# Reading a nanobody interface with an Acinetobacter DUF3887 protein

The starting design is a nanobody that lays its three binding loops across the strands of its target, the DUF3887 domain-containing protein from Acinetobacter sp. ANC 3832. CDR3 also reaches a target helix.

Target sequence: MPLSACEKIKDTILNKLEAQIPESSTAQNEKAEQLYHAVIQRDIGNIHTLVGPNIRVELDQKPDVLKAVFEILPNYEAKNPSIVMTMKAIEPPLGKVTKIGYKYDYPNQPILFSVVYKGHDGGDEIVGFWVQPL

Starting nanobody: EVQLVESGGGTVQPGGSLRLSCEVSGTDFFILIMGWDRQAPGKQRELVATIRFDGITNYADSVKGRFAISRDKDKNTVYLEMNNLKPEDTAVYYCDVQVWGGYFLRAPHSWGQGTQVTVSS

Folding the sequences together gives this model.
């Protein structure tokens, strides 16, 4: 069997997996919504309750990081977000993570609200989040 | 970290065409937005065209209908096809890439060194 045929089959499988939007859990999506609302309300206390311990330490050490998030994400709600990206990765020192990108369609600028969950098993412990204009 | 390699600039006559390319390389990245800016001598840098990961494109009014942006996901390469070039298109064109990544907000923009486009009249 030629090596190039095996590589093409592998590439086809990887392309199909990358083209799919992998599953998110209900728990993950509900927690992302709660975090989104805490952020648009600038509710730092609730943000701390929703994120995992590694993020709480980061927020205490780097208070300016939330300032940048607040400058990008409006303080009013956009409804009906959609999942537009997911990735299962291994990211030292965090280990296995699931990243999910939630697109919020604001009138002037869509915003990608990204949440990182610990593990690949649908768990909802948040170990990272950020925002990016689209 | 990503690296950008721009190519395809040059000198053409008015009405001519050029194709700019920008190849993005690196590890552990997902590209959200790829695009092109330009800066003519004595002018402010302006957005020319962008393409989002989901295929949505955006163009400056001055280039609509003449320029077409596209990407090749397999090669992480963005293209700008420039047709019906005018002297006012003369500028240094910069590839501009926004990646998805990190744990806290950094809006990572990477720009190349630029490639010169000259439309001589």
């Amino acid at each position: 069997m030629p090596l190039s045929a095996c590589e093409k089959i592998k590439d086809t499988i990887l392309n199909k997996l990358e083209a799919q939007i992998p599953e998110s859990s209900t728990a993950q999506n509900e927690k992302a919504e709660q975090l989104y609302h805490a952020v648009i309300q600038r509710d730092i206390g609730n943000i701390h309750t929703l994120v995992g311990p590694n993020i709480r330490v980061e927020l205490d050490q780097k208070p300016d990081v939330l300032k940048a998030v607040f400058e990008i994400l409006p303080n009013y709600e956009a409804k009906n977000p959609s999942i537009v990206m997911t990735m299962k990765a291994i990211e030292p020192p965090l280990g296995k993570v699931t990243k999910i990108g939630y697109k919020y369609d604001y009138p002037n600028q869509p915003i990608l609200f990204s949440v990182v969950y610990k593990g690949h098993d649908g768990g909802d412990e948040i170990v990272g989040f950020w925002v990016q204009p689209l | 970290e990503v690296q950008l390699v721009e190519s395809g600039g040059g000198t053409v006559q008015p009405g001519g065409s050029l194709r700019l390319s920008c190849e993005v390389s690196g590890t552990d990245f997902f590209i959200l937005i790829m695009g092109w800016d330009r800066q003519a001598p004595g002018k402010q840098r302006e957005l020319v065209a962008t393409i989002r990961f989901d295929g949505i494109t955006n163009y400056a009014d001055s280039v609509k209908g003449r320029f077409a942006i596209s990407r090749d996901k397999d090669k992480n390469t963005v293209y700008l096809e420039m047709n019906n070039l005018k002297p006012e298109d003369t500028a240094v064109y910069y590839c501009d890439v926004q990646v998805w990544g990190g744990y806290f907000l950094r809006a990572p923009h990477s720009w190349g060194q630029g490639t010169q486009v000259t439309v001589s009249s």

All structures and binding outcomes here are computed predictions, not measurements. Numbering is sequential along each chain, and each mutant is built on the incumbent, the best design so far.

## The loops over the strands

Binder Gly101 grazes target Lys99 and Trp130. Gain, loss or no change from G101F? A predicted loss. The mutant has no reliable pose, perhaps because the loop needs glycine's flexibility or small size here.

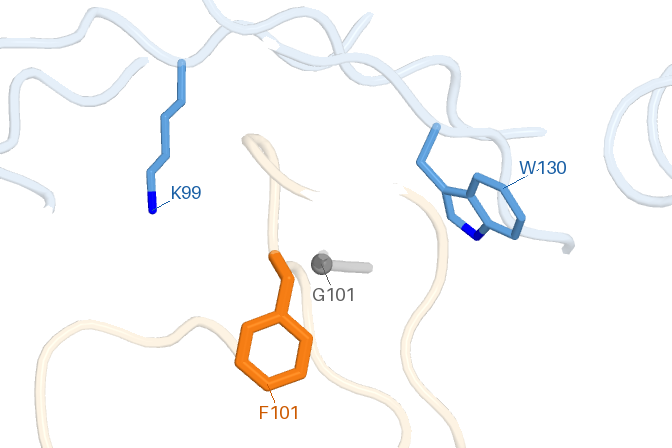
G101F, with the old side chain in gray, the new in orange, and target Lys99 and Trp130 in blue. Here and below, any dashes link polar atoms that lie close in one sampled model; the description keeps to bonds found in a majority of the models.

Binder Trp100 rests on target Met85, Thr86, Met87, Lys99, Ile100 and Trp130 and hydrogen-bonds to Ser114; binder Phe104 meets target Ile55 and Glu58. Suppose W100Y and F104E were present: would predicted binding be poorer? Yes, far poorer, with no dependable pose. A smaller ring, an acid near target Glu58, or both could be responsible.

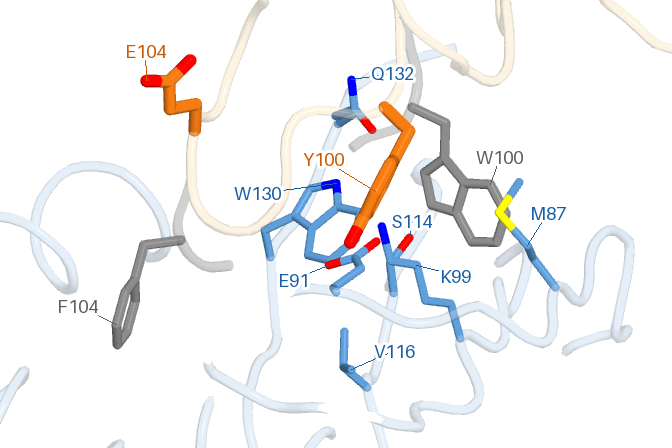
W100Y and F104E, laid onto the earlier pose near target Met87, Lys99 and Ser114.

In CDR1, Phe30 and Leu32 share target Met85, and the leucine also reaches target Leu112, Gln132 and Leu134. True or false: F30E with L32Q would favor binding? False; predicted binding falls sharply and placement is uncertain. Polar groups probably suit this greasy patch poorly.

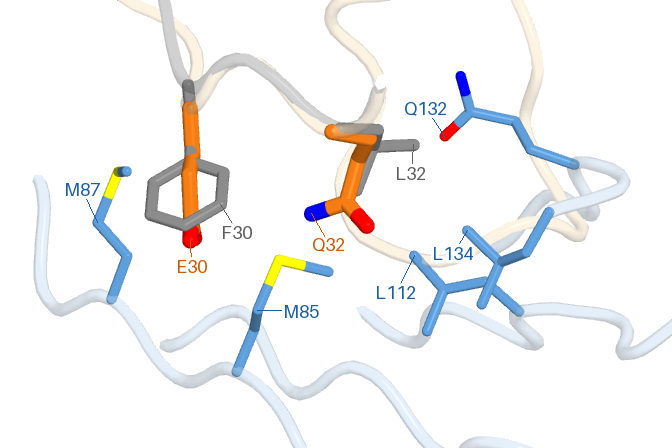
F30E and L32Q, laid onto the earlier pose near target Met85, Leu112 and Leu134.

Binder Phe53 covers target Val84 and Met85, while binder Gly102 brushes target Lys99 and Trp130. Gain, loss or no change from F53V with G102I? A large predicted loss. No clear pose emerges; lost ring contact and a crowded loop are both plausible causes.

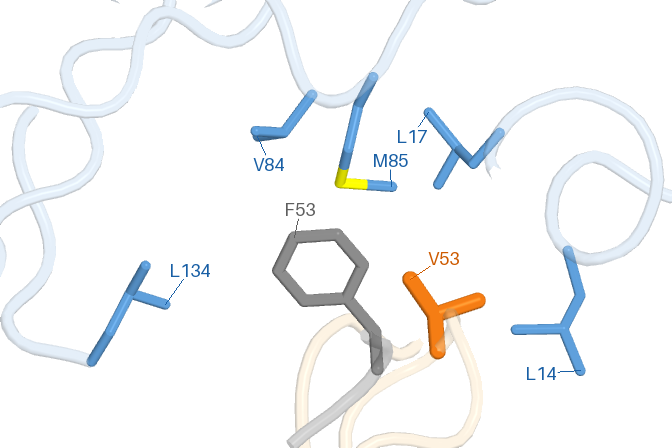
F53V beside target Val84 and Met85.

Binder Gly101 skims target Lys99 and Trp130, and binder Tyr103 leans on target Leu94. With G101M and Y103M, would predicted binding be poorer? Yes, much poorer, without a convincing pose. This fits a need for glycine, though losing the ring may also matter.

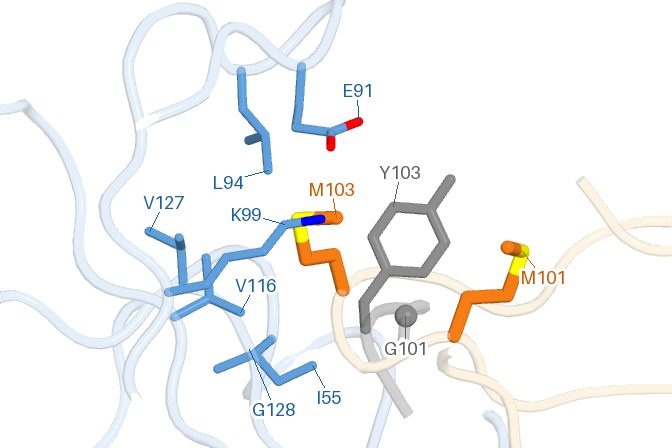
G101M and Y103M near target Leu94, Lys99 and Val116.

Binder Leu32 and Phe53 both contact the patch around target Met85. True or false: L32A with F53L would favor binding? False; the pair is predicted to disfavor it strongly. The pose is unresolved, but smaller side chains may leave the patch poorly covered.

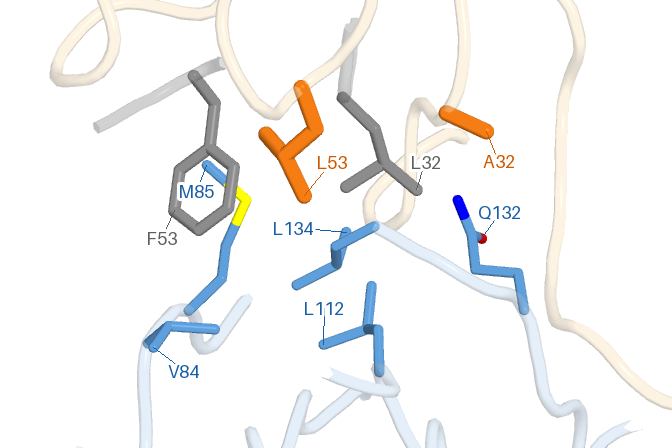
L32A and F53L near target Val84, Met85 and Leu112.

Binder Trp100 spans the strands around target Ser114, with binder Gly102 just reaching target Lys99 and Trp130. Gain, loss or no change from W100F with G102V? A predicted loss, with no trustworthy placement. Phenylalanine lacks tryptophan's hydrogen-bond donor and valine restricts the backbone, so either might contribute.

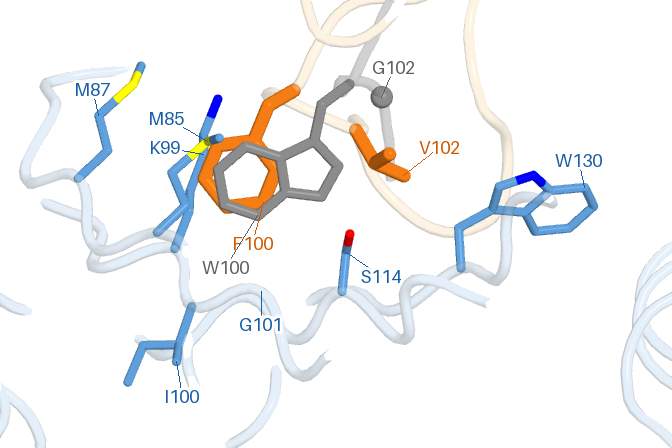
W100F and G102V near target Met87, Ser114 and Trp130.

Binder Gly102 lightly touches target Lys99 and Trp130, as binder Pro108 does target Gln132. Suppose G102R and P108T were present: would this be a poorer binder? Yes, by prediction, and its pose is uncertain. Arginine near target Lys99 could be unfavorable, though the threonine's effect cannot be separated.

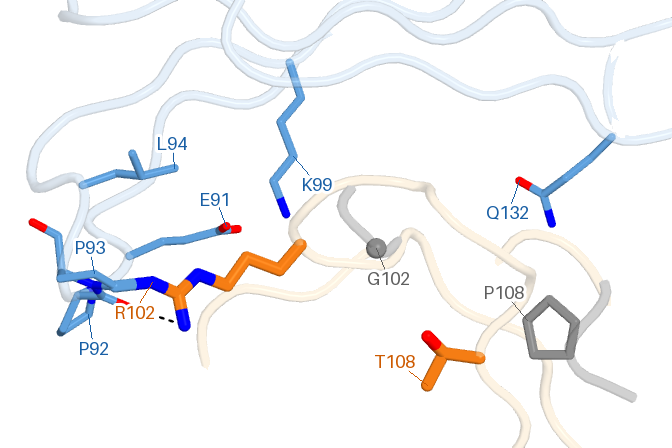
G102R and P108T near target Glu91, Lys99 and Gln132.

Binder Phe53 lies against target Val84 and Met85. True or false: F53Y would favor binding? False; predicted binding is about the same. Tyrosine keeps both contacts, suggesting that its hydroxyl adds little. The starting design remains the incumbent.

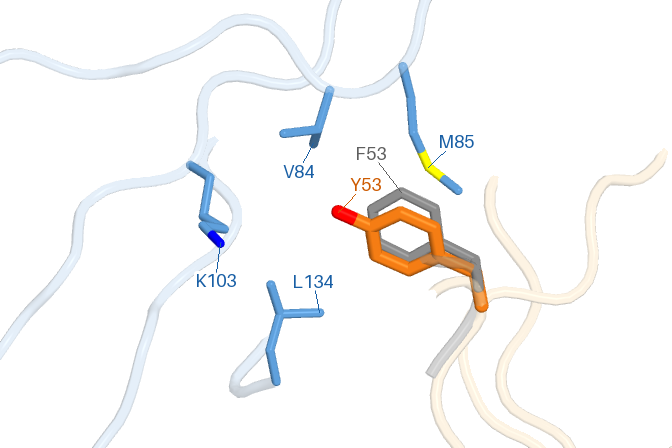
F53Y beside target Val84 and Met85.

## CDR3 between helix and strand

Binder Gln98 grazes target Gln132 and Pro133, while binder Phe104 sits on target Ile55 and Glu58. Gain, loss or no change from Q98D with F104L? A predicted gain, and both changes carry forward.

Asp98 hydrogen-bonds to target Gln132, and Leu104 nestles among target Ile55, Leu59, Val65 and Phe129. The pose shifts: binder Gly101 and Gly102 gain backbone hydrogen bonds to target Gln132 and Phe129, respectively, and binder Arg106 replaces Trp100 against target Trp130. Leucine may fit this hydrophobic cluster better, but neither change is tested alone.

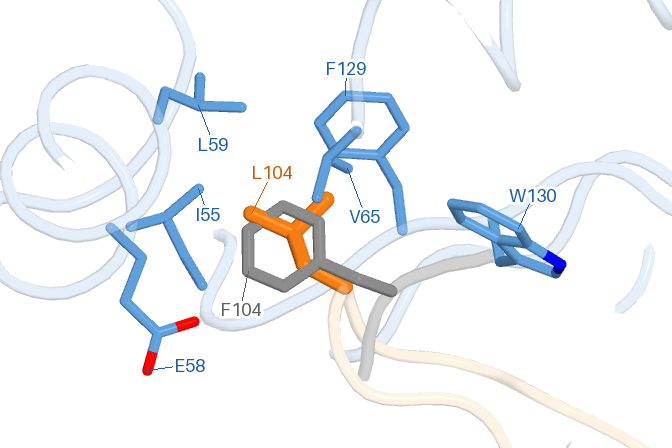
F104L among target Ile55, Leu59, Val65 and Phe129.

Binder Gly102 now bonds to target Phe129, and binder Leu105 contacts target Lys62. With G102A and L105Y, would predicted binding be poorer? No, about as good, and the incumbent stays. Ala102 makes only glancing contacts, Tyr105 has no steady partner, and binder Leu104 leaves target Leu59 and Val65. New contact between binder Phe30 and target Leu14 may compensate, though it hardly explains the tie.

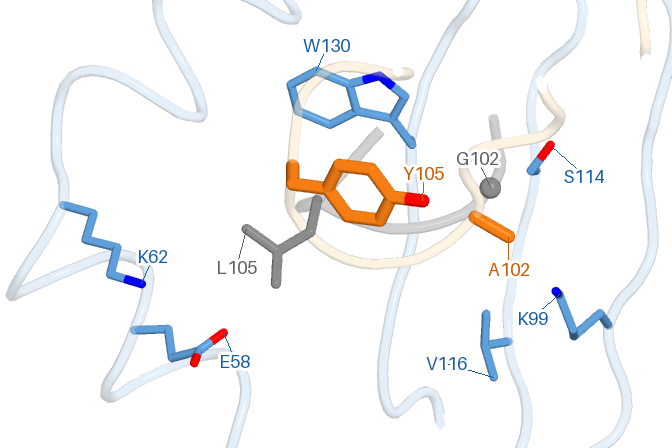
G102A and L105Y near target Lys62, Lys99 and Trp130.

Binder Leu105 still touches target Lys62, while binder Ala107 has no consistent contact. True or false: L105D with A107E would favor binding? True, as predicted, and this mutant becomes the incumbent. Asp105 forms a salt bridge with target Lys62, which may outweigh its nearness to target Glu58 and binder Arg106's lost contact with target Trp130. Glu107 finds no steady partner but could contribute indirectly.

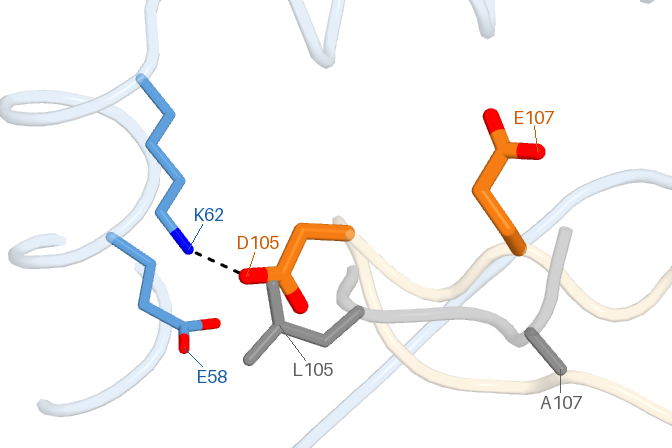
L105D and A107E with target Glu58 and Lys62.

Binder Pro108 only brushes target Gln132. Gain, loss or no change from P108I? A predicted gain, and the change is kept. Ile108 presses against that glutamine, binder Leu104 adds contact with target Glu58, and binder Asp105 no longer sits close to that acid. Fuller packing or a freer backbone may explain the benefit.

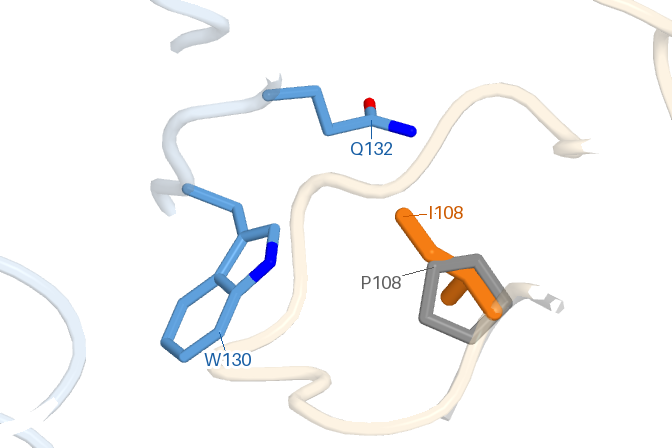
P108I beside target Trp130 and Gln132.

## The helix-facing residues and CDR2

Binder Arg52 lies near the like-charged target Lys103. Binder Leu104 contacts target Ile55, Glu58, Leu59, Val65, Phe129 and Trp130, with a backbone bond to Phe129. Suppose R52Y and L104K were present: would predicted binding be poorer? Yes, far poorer, with no reliable pose. Putting lysine in a hydrophobic cluster probably outweighs any relief of repulsion, although the tyrosine could also hurt.

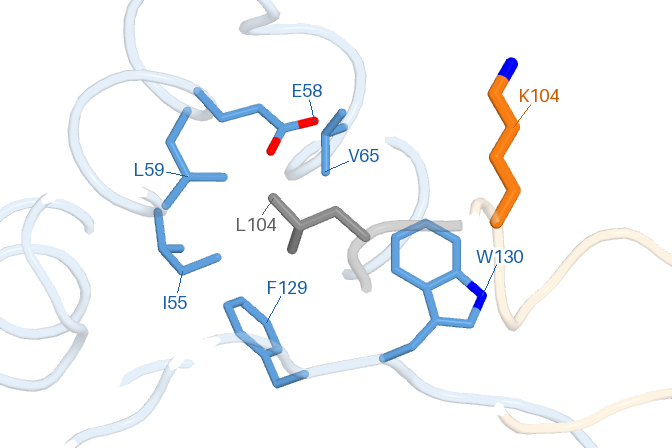
L104K, laid onto the earlier pose among target Ile55, Leu59, Val65 and Phe129.

Binder Leu104 fills that cluster, while binder Asp105 now merely grazes target Trp130. True or false: L104F with D105L would favor binding? False; predicted binding is far worse. Phe104 retains only target Ile55. Binder Leu105 and Trp100 gain contact with target Trp130, but binder Trp100, Gly101 and Gly102 lose backbone bonds to target Lys99, Gln132 and Phe129, respectively. The pair seems to unseat the loop, possibly through the ring's bulk.

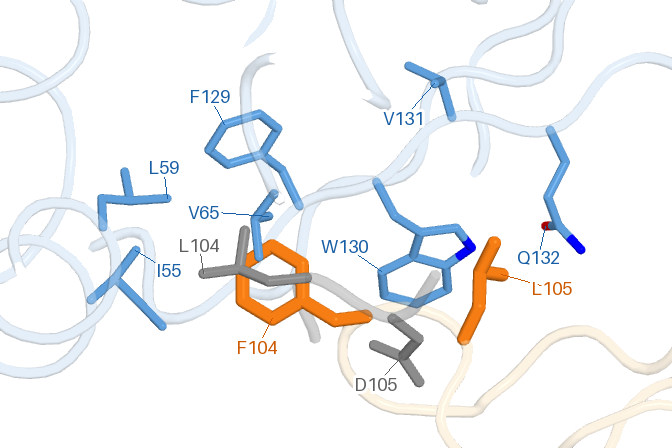
L104F and D105L near target Ile55, Phe129 and Trp130.

Binder Tyr103 hydrogen-bonds to target Glu91 and touches Leu94 and Val116, while binder Leu104 occupies the hydrophobic cluster. Gain, loss or no change from Y103D with L104F? A large predicted loss, leaving placement uncertain. Aspartate might repel target Glu91, and phenylalanine may again fit poorly.

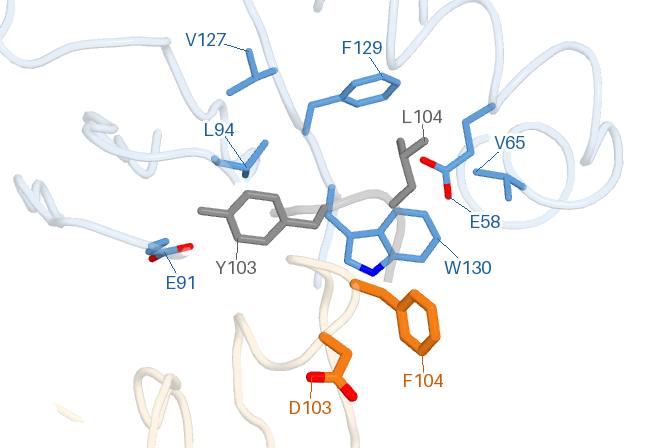
Y103D and L104F, laid onto the earlier pose near target Glu91, Leu94 and Phe129.

## The whole interface

The best design carries Q98D, F104L, L105D, A107E and P108I. It is predicted to bind far better than the start, with moderate confidence in its modelled interface.

Final nanobody: EVQLVESGGGTVQPGGSLRLSCEVSGTDFFILIMGWDRQAPGKQRELVATIRFDGITNYADSVKGRFAISRDKDKNTVYLEMNNLKPEDTAVYYCDVDVWGGYLDREIHSWGQGTQVTVSS

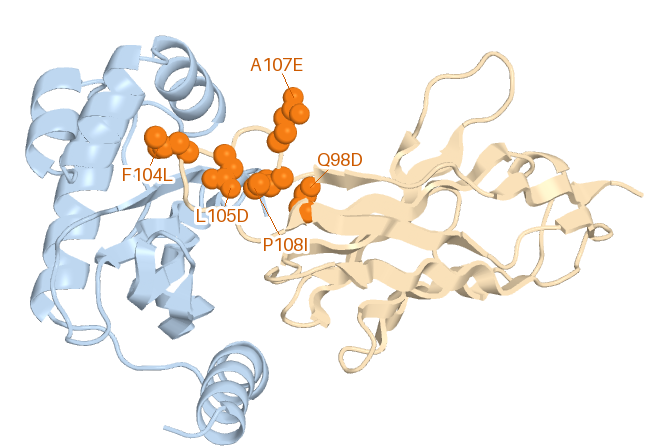
The final complex, with the target pale blue, the binder pale orange and changed side chains as orange spheres.

The predictions favor hydrophobic cover around target Met85 from binder Phe30, Leu32 and either phenylalanine or tyrosine at 53. In CDR3, they favor Trp100 across the strands, glycine at 101, a small residue at 102, Tyr103 by target Glu91, leucine at 104 in the hydrophobic cluster, and isoleucine at 108 against target Gln132. Acids at binder 98, 105 and 107 accompany gains but are not prominent final contacts.

They argue against bulk at binder 101 and 102, smaller or polar replacements in the hydrophobic contacts, and a charge or ring at 104. Most of these preferences come from paired changes, so each position's share remains an inference.